Side-chain choices for a minibinder against an ArsR family regulator

A lone phenylalanine, set beside a histidine on a helix, marked one end of this site on a DNA-binding ArsR family transcriptional regulator from Actinomycetospora. The rest mixed aliphatic side chains with histidines and acids. All structures and effects on binding described here were computed, not measured.

Target sequence: MGHGTDGNTPTLSKDAVDAVARTMHALSTPSRVHLLLRLREEARTVGELVADVGMEQSAVSHQLRVLRHLGLVVGERDGRQIRYRLHDEHVAQLLDEAVFHVEHLTTGRVDP

Starting binder, 64 residues: SAIEVLLRGLAREEEPSAEAIERELVGVEDPFERESMVRLVLAMFRFFRMLLRERAAAERAASQ

The binder's third helix lay across the site, from the target's Phe100 and His101 past Leu94 to Val20 and Ala16, while its first helix met the target's Pro10 to Leu12 loop. Each candidate was built on, and compared with, the best design so far, called the template. Substitutions below are always in the binder, and the partners they contact belong to the target.

Ile3Pro + Met50Arg was predicted to bind more tightly and became the template. Met50 had rested against His87 and His90. Arginine kept that packing and added a salt bridge to Asp88 and hydrogen bonds to His87 and the Gly71 backbone. Pro3, in the first helix, gave up isoleucine's contact with Met24, so arginine's polar network was the likelier benefit, though it was not tested alone.

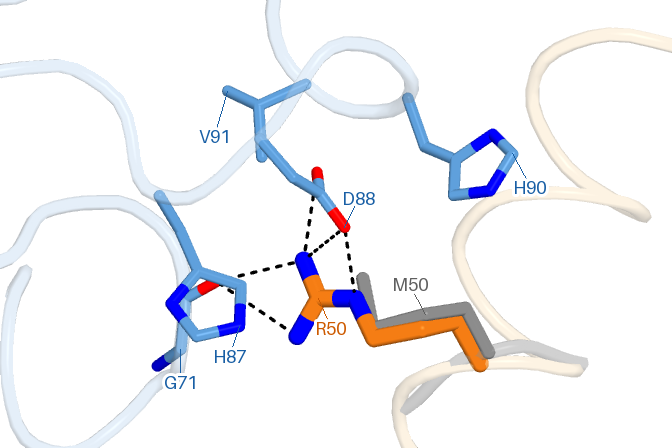
Met50Arg near Gly71, His87, Asp88 and His90, with the old side chain gray, the new one orange and target residues blue. Here and below, any dashes link polar atoms that lie close in one sampled model; some don't hold up in repeat predictions, and the text doesn't count them.

Phe32Glu + Ser36Glu + Phe48Met was expected to reduce affinity sharply. No reliable complex emerged. Phe32 had touched His104, Ser36 had hydrogen-bonded to His101, and Phe48 had covered Val20, Thr23 and Met24. Adding acids on the face approaching Glu97, or losing that aromatic cover, could have been responsible.

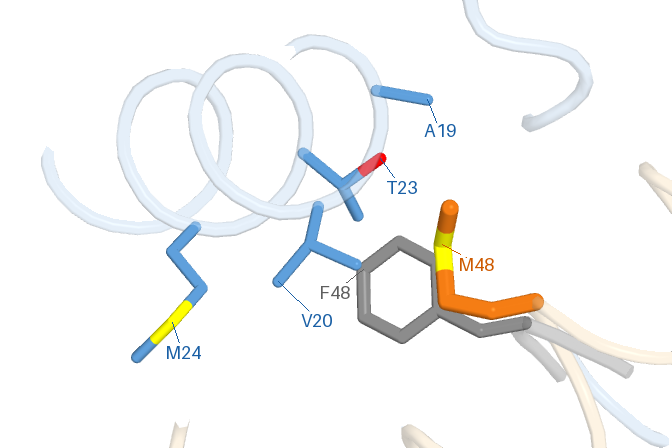
Phe48Met beside Ala19, Val20, Thr23 and Met24.

Phe47Tyr was predicted to destabilize the complex severely, leaving its arrangement uncertain. Phe47 had sat among Thr23, Leu72, Val91 and Leu94. Tyrosine adds only a hydroxyl, which suggested that this largely nonpolar pocket lacked either room or a hydrogen-bonding partner for it.

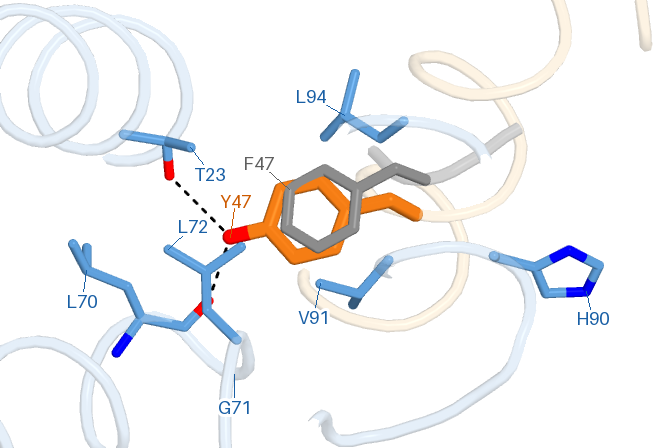
Phe47Tyr among Thr23, Leu72, His90, Val91 and Leu94.

Phe32Leu + Phe47Leu was expected to enhance affinity, and both were kept. Leu32 still touched His104. Leu47 lay against Leu72 and His90, no longer reaching Thr23, Val91 or Leu94, while the binder's Leu51 gained contact with Thr23 and Gly71. A smaller residue at 47 may have let the helix settle differently, but the substitutions could not be credited separately.

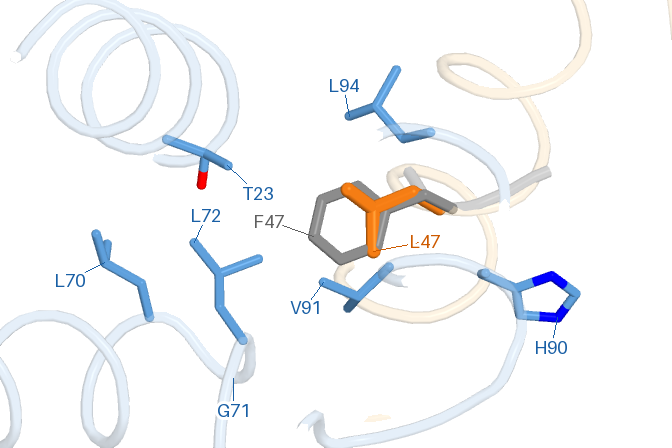
Phe47Leu with Thr23, Gly71, Leu72 and His90.

With Arg12Gly + Leu47Ala, predicted binding was much weaker, and the binder could not be placed with confidence. Its Arg12 had leaned on the target's Pro10. Glycine removes that side chain and tends to loosen a helix, while alanine probably left a cavity beside Leu72 and His90.

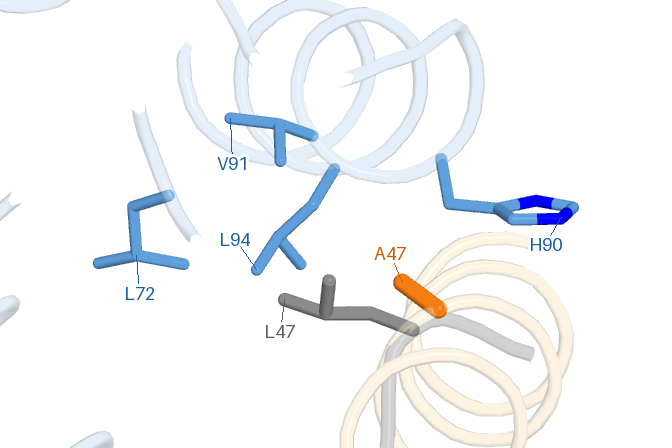
Leu47Ala, overlaid on the template's pose, near Leu72, His90, Val91 and Leu94.

Leu40Asp + Met44Val was likewise expected to reduce affinity greatly, with no dependable model of the complex. Leu40 had lain over Glu97 and Ala98, and Met44 had reached Met24 and Leu94. Aspartate would bring negative charge up against the glutamate, and valine was probably too short to replace methionine.

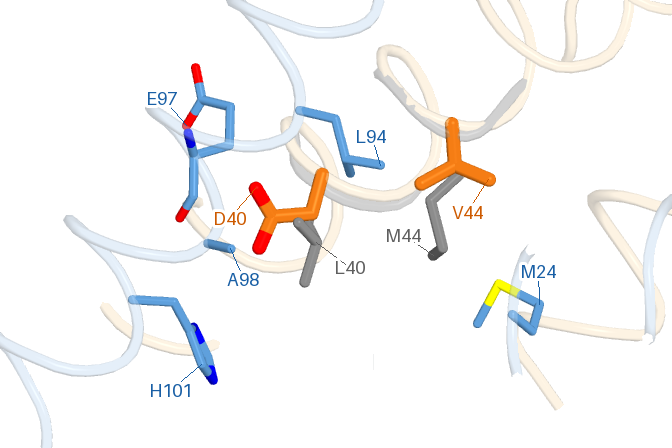
Leu40Asp + Met44Val, overlaid on the template's pose, near Met24, Leu94, Glu97 and Ala98.

Leu51Ile was predicted to stabilize the complex and was carried forward. Leucine had pressed on Thr23 and Gly71, whereas isoleucine only grazed Thr23, Leu70 and Leu72, so its own contacts did not explain the gain. The binder's Leu47 now reached Val91, hinting that the changed branching helped a neighbor fit.

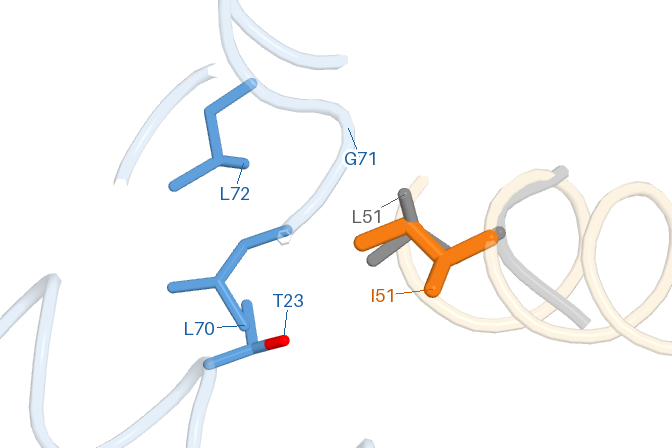
Leu51Ile beside Thr23, Leu70, Gly71 and Leu72.

Met37Arg + Ala43Glu was predicted to bind far more weakly and gave no trustworthy pose. Met37 had rested on His101, and Ala43 had fitted against Gln93 and Leu94. Both sites received a charge, and glutamate at 43 probably suffered from crowding and from the target's nearby Glu97.

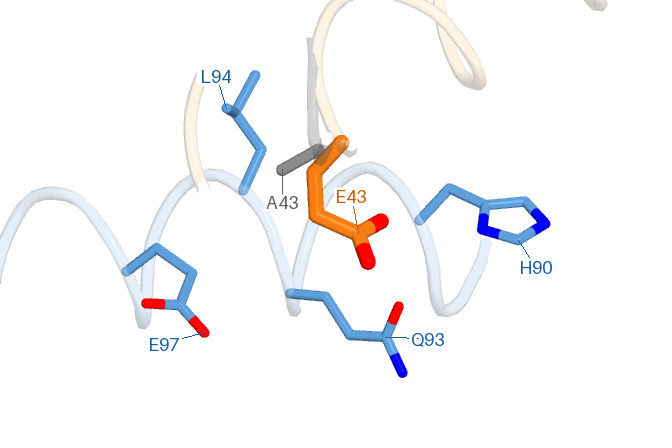
Ala43Glu facing His90, Gln93, Leu94 and Glu97.

Ala11Glu + Leu47Phe was expected to lower affinity steeply, again without a credible complex. Ala11 had nestled against the target's Thr11 and Leu12, where a long acid might not fit. Phenylalanine had been accommodated at 47 earlier, so the glutamate was suspect, although the ring may no longer have suited the altered template.

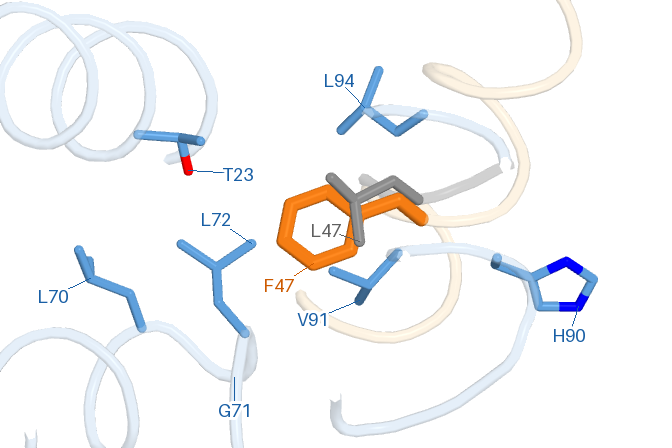
Leu47Phe among Leu72, His90, Val91 and Leu94.

For Ala43Val + Arg55Leu, the prediction was a strongly destabilized complex. Valine kept Gln93 and Leu94 and added Glu97, but the binder's Leu40 lost Ala98 and its Met44 lost Leu94. Leu55 only brushed Ala19, where arginine had packed. The extra bulk at 43 may have propped the helices apart.

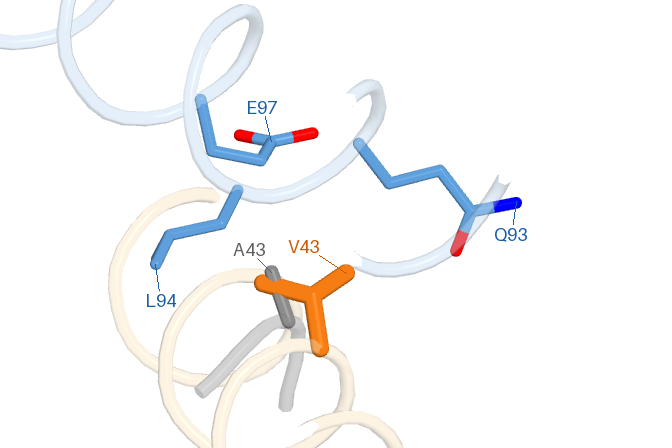
Ala43Val against Gln93, Leu94 and Glu97.

Leu40Gln + Arg55Trp was predicted to bind much more weakly, with the binder's position unresolved. Glutamine put a polar amide where leucine had covered Glu97 and Ala98, and tryptophan put a rigid ring system where flexible arginine had met Ala19. Either could have disrupted the fit.

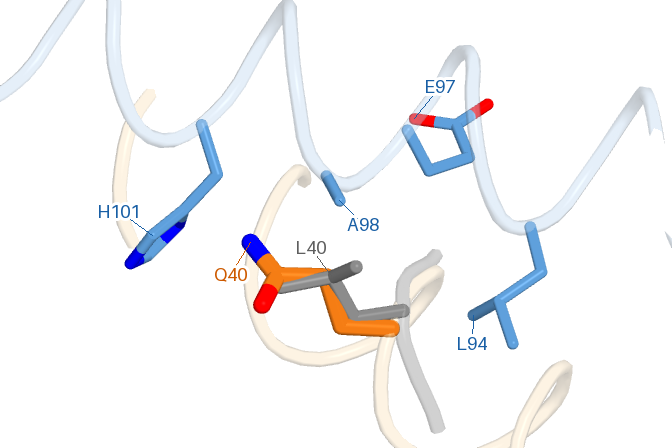
Leu40Gln, overlaid on the template's pose, near Leu94, Glu97, Ala98 and His101.

Leu10Met + Ser36Asp was expected to reduce affinity. Met10 retained the target's Leu12 and reached Val20. Asp36 kept serine's hydrogen bond to His101 and formed another to His104, but left Phe100. The added contacts evidently did not pay, perhaps because partly burying a carboxylate is costly.

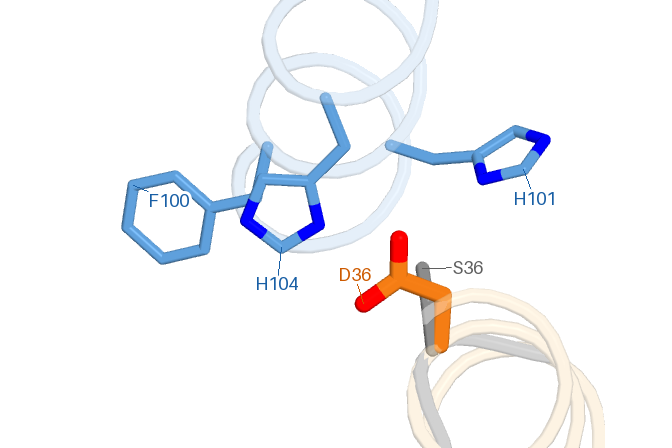
Ser36Asp beside Phe100, His101 and His104.

Leu40Thr + Ala43Pro was predicted to destabilize the complex greatly. Thr40 lost Ala98 and scarcely reached Glu97, and the binder's Ser36 came away from Phe100. Proline kept alanine's contacts with Gln93 and Leu94, but it cannot donate a backbone hydrogen bond and may have strained the helix.

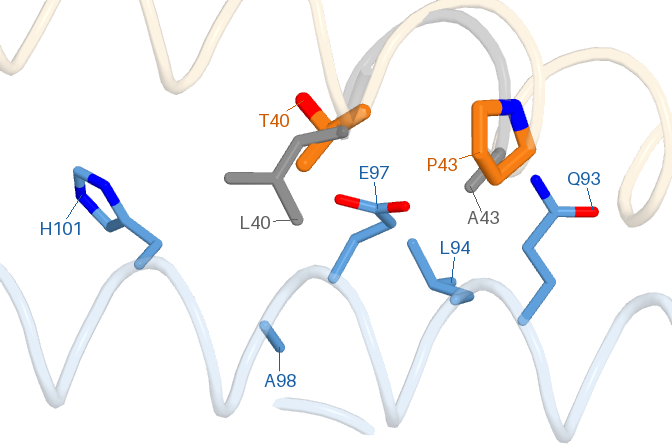
Leu40Thr + Ala43Pro opposite Gln93, Leu94, Glu97 and Ala98.

Leu7Phe + Val26Thr + Glu54Asp was predicted to bind more tightly and became the template. Leu7 had only skimmed the target's Leu12 and Val20, while the larger phenylalanine packed against both. Loop position 26 made no lasting target contact either way, Asp54 lost glutamate's hydrogen bond to His87, and the binder's Met44 left Met24. Filling the hydrophobic gap at 7 was the most plausible, though unisolated, gain.

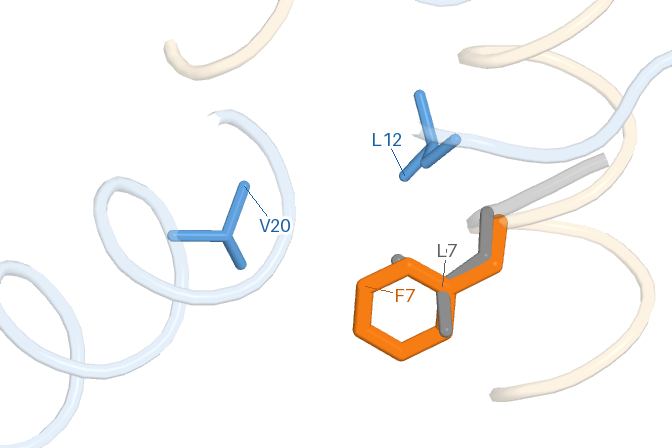
Leu7Phe against the target's Leu12 and Val20.

Phe7Trp + Ser36His was expected to weaken binding. Tryptophan kept the target's Leu12 and Val20 and added Val17. His36 stayed on Phe100 but traded the His101 hydrogen bond for bonds to Glu97, and the binder's Glu33 lost Leu105. The larger side chains may have displaced this end of the helix.

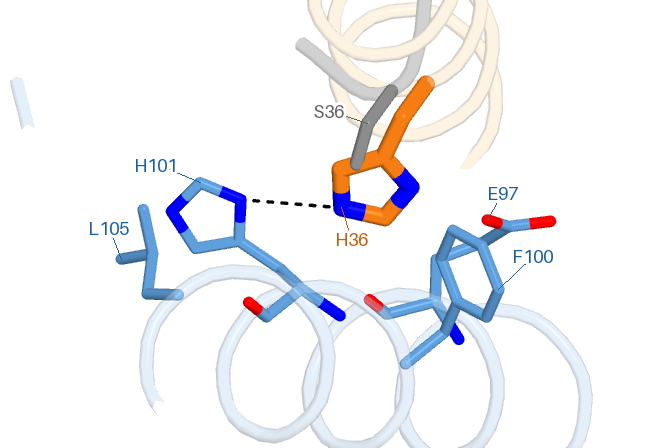
Ser36His near Glu97, Phe100, His101 and Leu105.

Ala11His + Arg50Tyr + Leu52Phe was predicted to reduce affinity drastically, and no convincing complex formed. Tyrosine could not reproduce Arg50's salt bridge to Asp88. Rings also replaced Ala11, against the target's Pro10 to Leu12 loop, and Leu52, against Ala16 and Val20, so crowding was another possible cause.

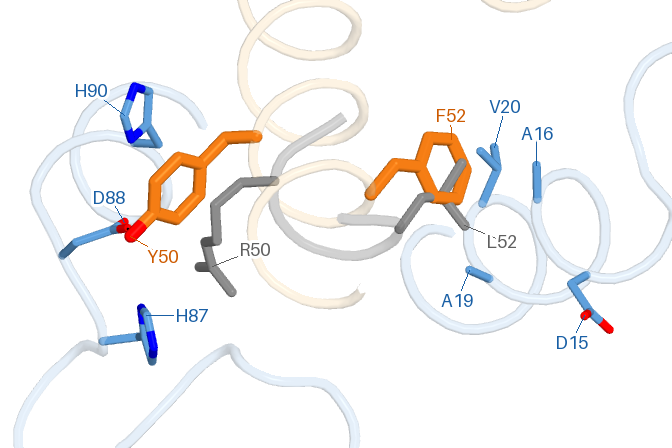
Arg50Tyr + Leu52Phe near Ala16, Val20, His87, Asp88 and His90.

Leu40Ala on its own was predicted to bind far more weakly. Where leucine had covered Glu97 and Ala98, alanine made only glancing contact with Leu94 and Glu97, and the binder's Glu33 lost Leu105. Together with the aspartate, glutamine and threonine candidates, this pointed to a need for nonpolar bulk at 40.

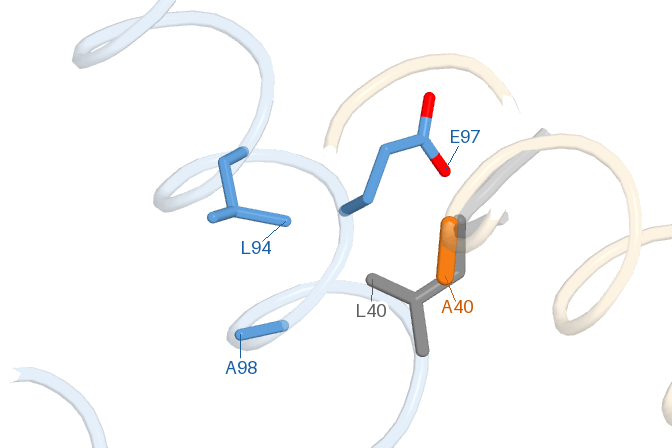
Leu40Ala opposite Leu94, Glu97 and Ala98.

Arg12Glu + Ile51Met was expected to destabilize the complex severely. Glu12 still touched the target's Pro10, and Met51 touched Thr23, as isoleucine had in this template. However, the binder's Leu47 lost Val91 and its Leu52 lost Val20. Isoleucine's shape may have supported those neighbors, though the charge reversal could also have mattered.

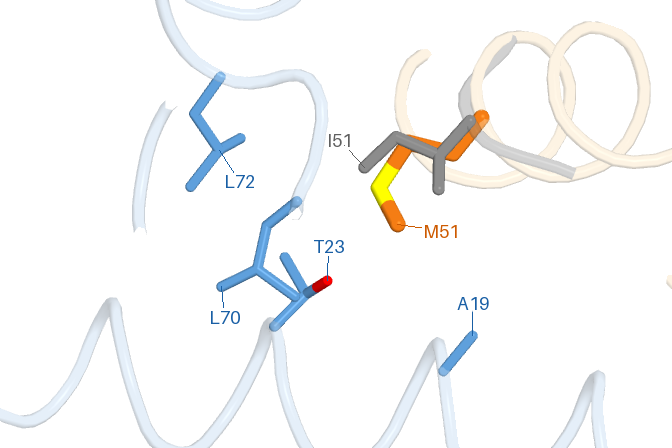
Ile51Met beside Ala19, Thr23, Leu70 and Leu72.

Leu47Met + Arg55Val was predicted to reduce affinity greatly. Met47 kept His90 and Val91 but exchanged Leu72 for Leu94, while the binder's Met44 regained Met24. Val55 removed a positive charge near the target's Arg22 yet hardly reached Ala19. Lost packing at either position may have outweighed that relief.

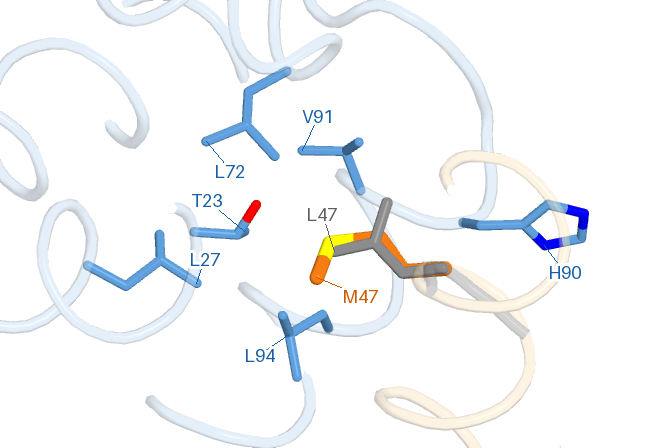
Leu47Met among Leu72, His90, Val91 and Leu94.

The best design overall was therefore the Leu7Phe + Val26Thr + Glu54Asp candidate, which also carried Ile3Pro, Phe32Leu, Phe47Leu, Met50Arg and Leu51Ile. It was predicted to bind far more tightly than the starting binder, with a confidently modelled interface.

Final sequence: SAPEVLFRGLAREEEPSAEAIERELTGVEDPLERESMVRLVLAMFRLFRRILRDRAAAERAASQ

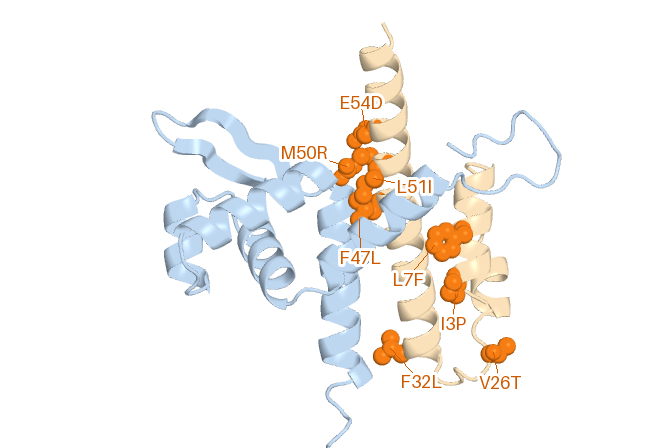
The final complex, with the target pale blue, the binder pale orange and side chains differing from the start as orange spheres.

The predictions favored a closely fitted nonpolar face on the binder's third helix. The firmest evidence supported leucine at 40 over Glu97 and Ala98, isoleucine at 51 beside Thr23, and no tyrosine at 47, where the preferred designs placed leucine against Leu72, His90 and Val91. Met44 on Leu94, and Phe48 and Leu52 around Val20, completed that face, with Phe7 joining from the first helix.

At the polar margins, the favored designs had arginine at 50 for Asp88, His87 and the Gly71 backbone, arginine at 39 for Glu97, and a small serine at 36 for His101. They also retained alanine at 11 and 43 and arginine at 12 and 55, although those were varied only in combination. The changes to avoid, on these predictions, were new acids near the target's Glu97, smaller or polar residues at 40, and extra bulk where alanine or serine already fitted.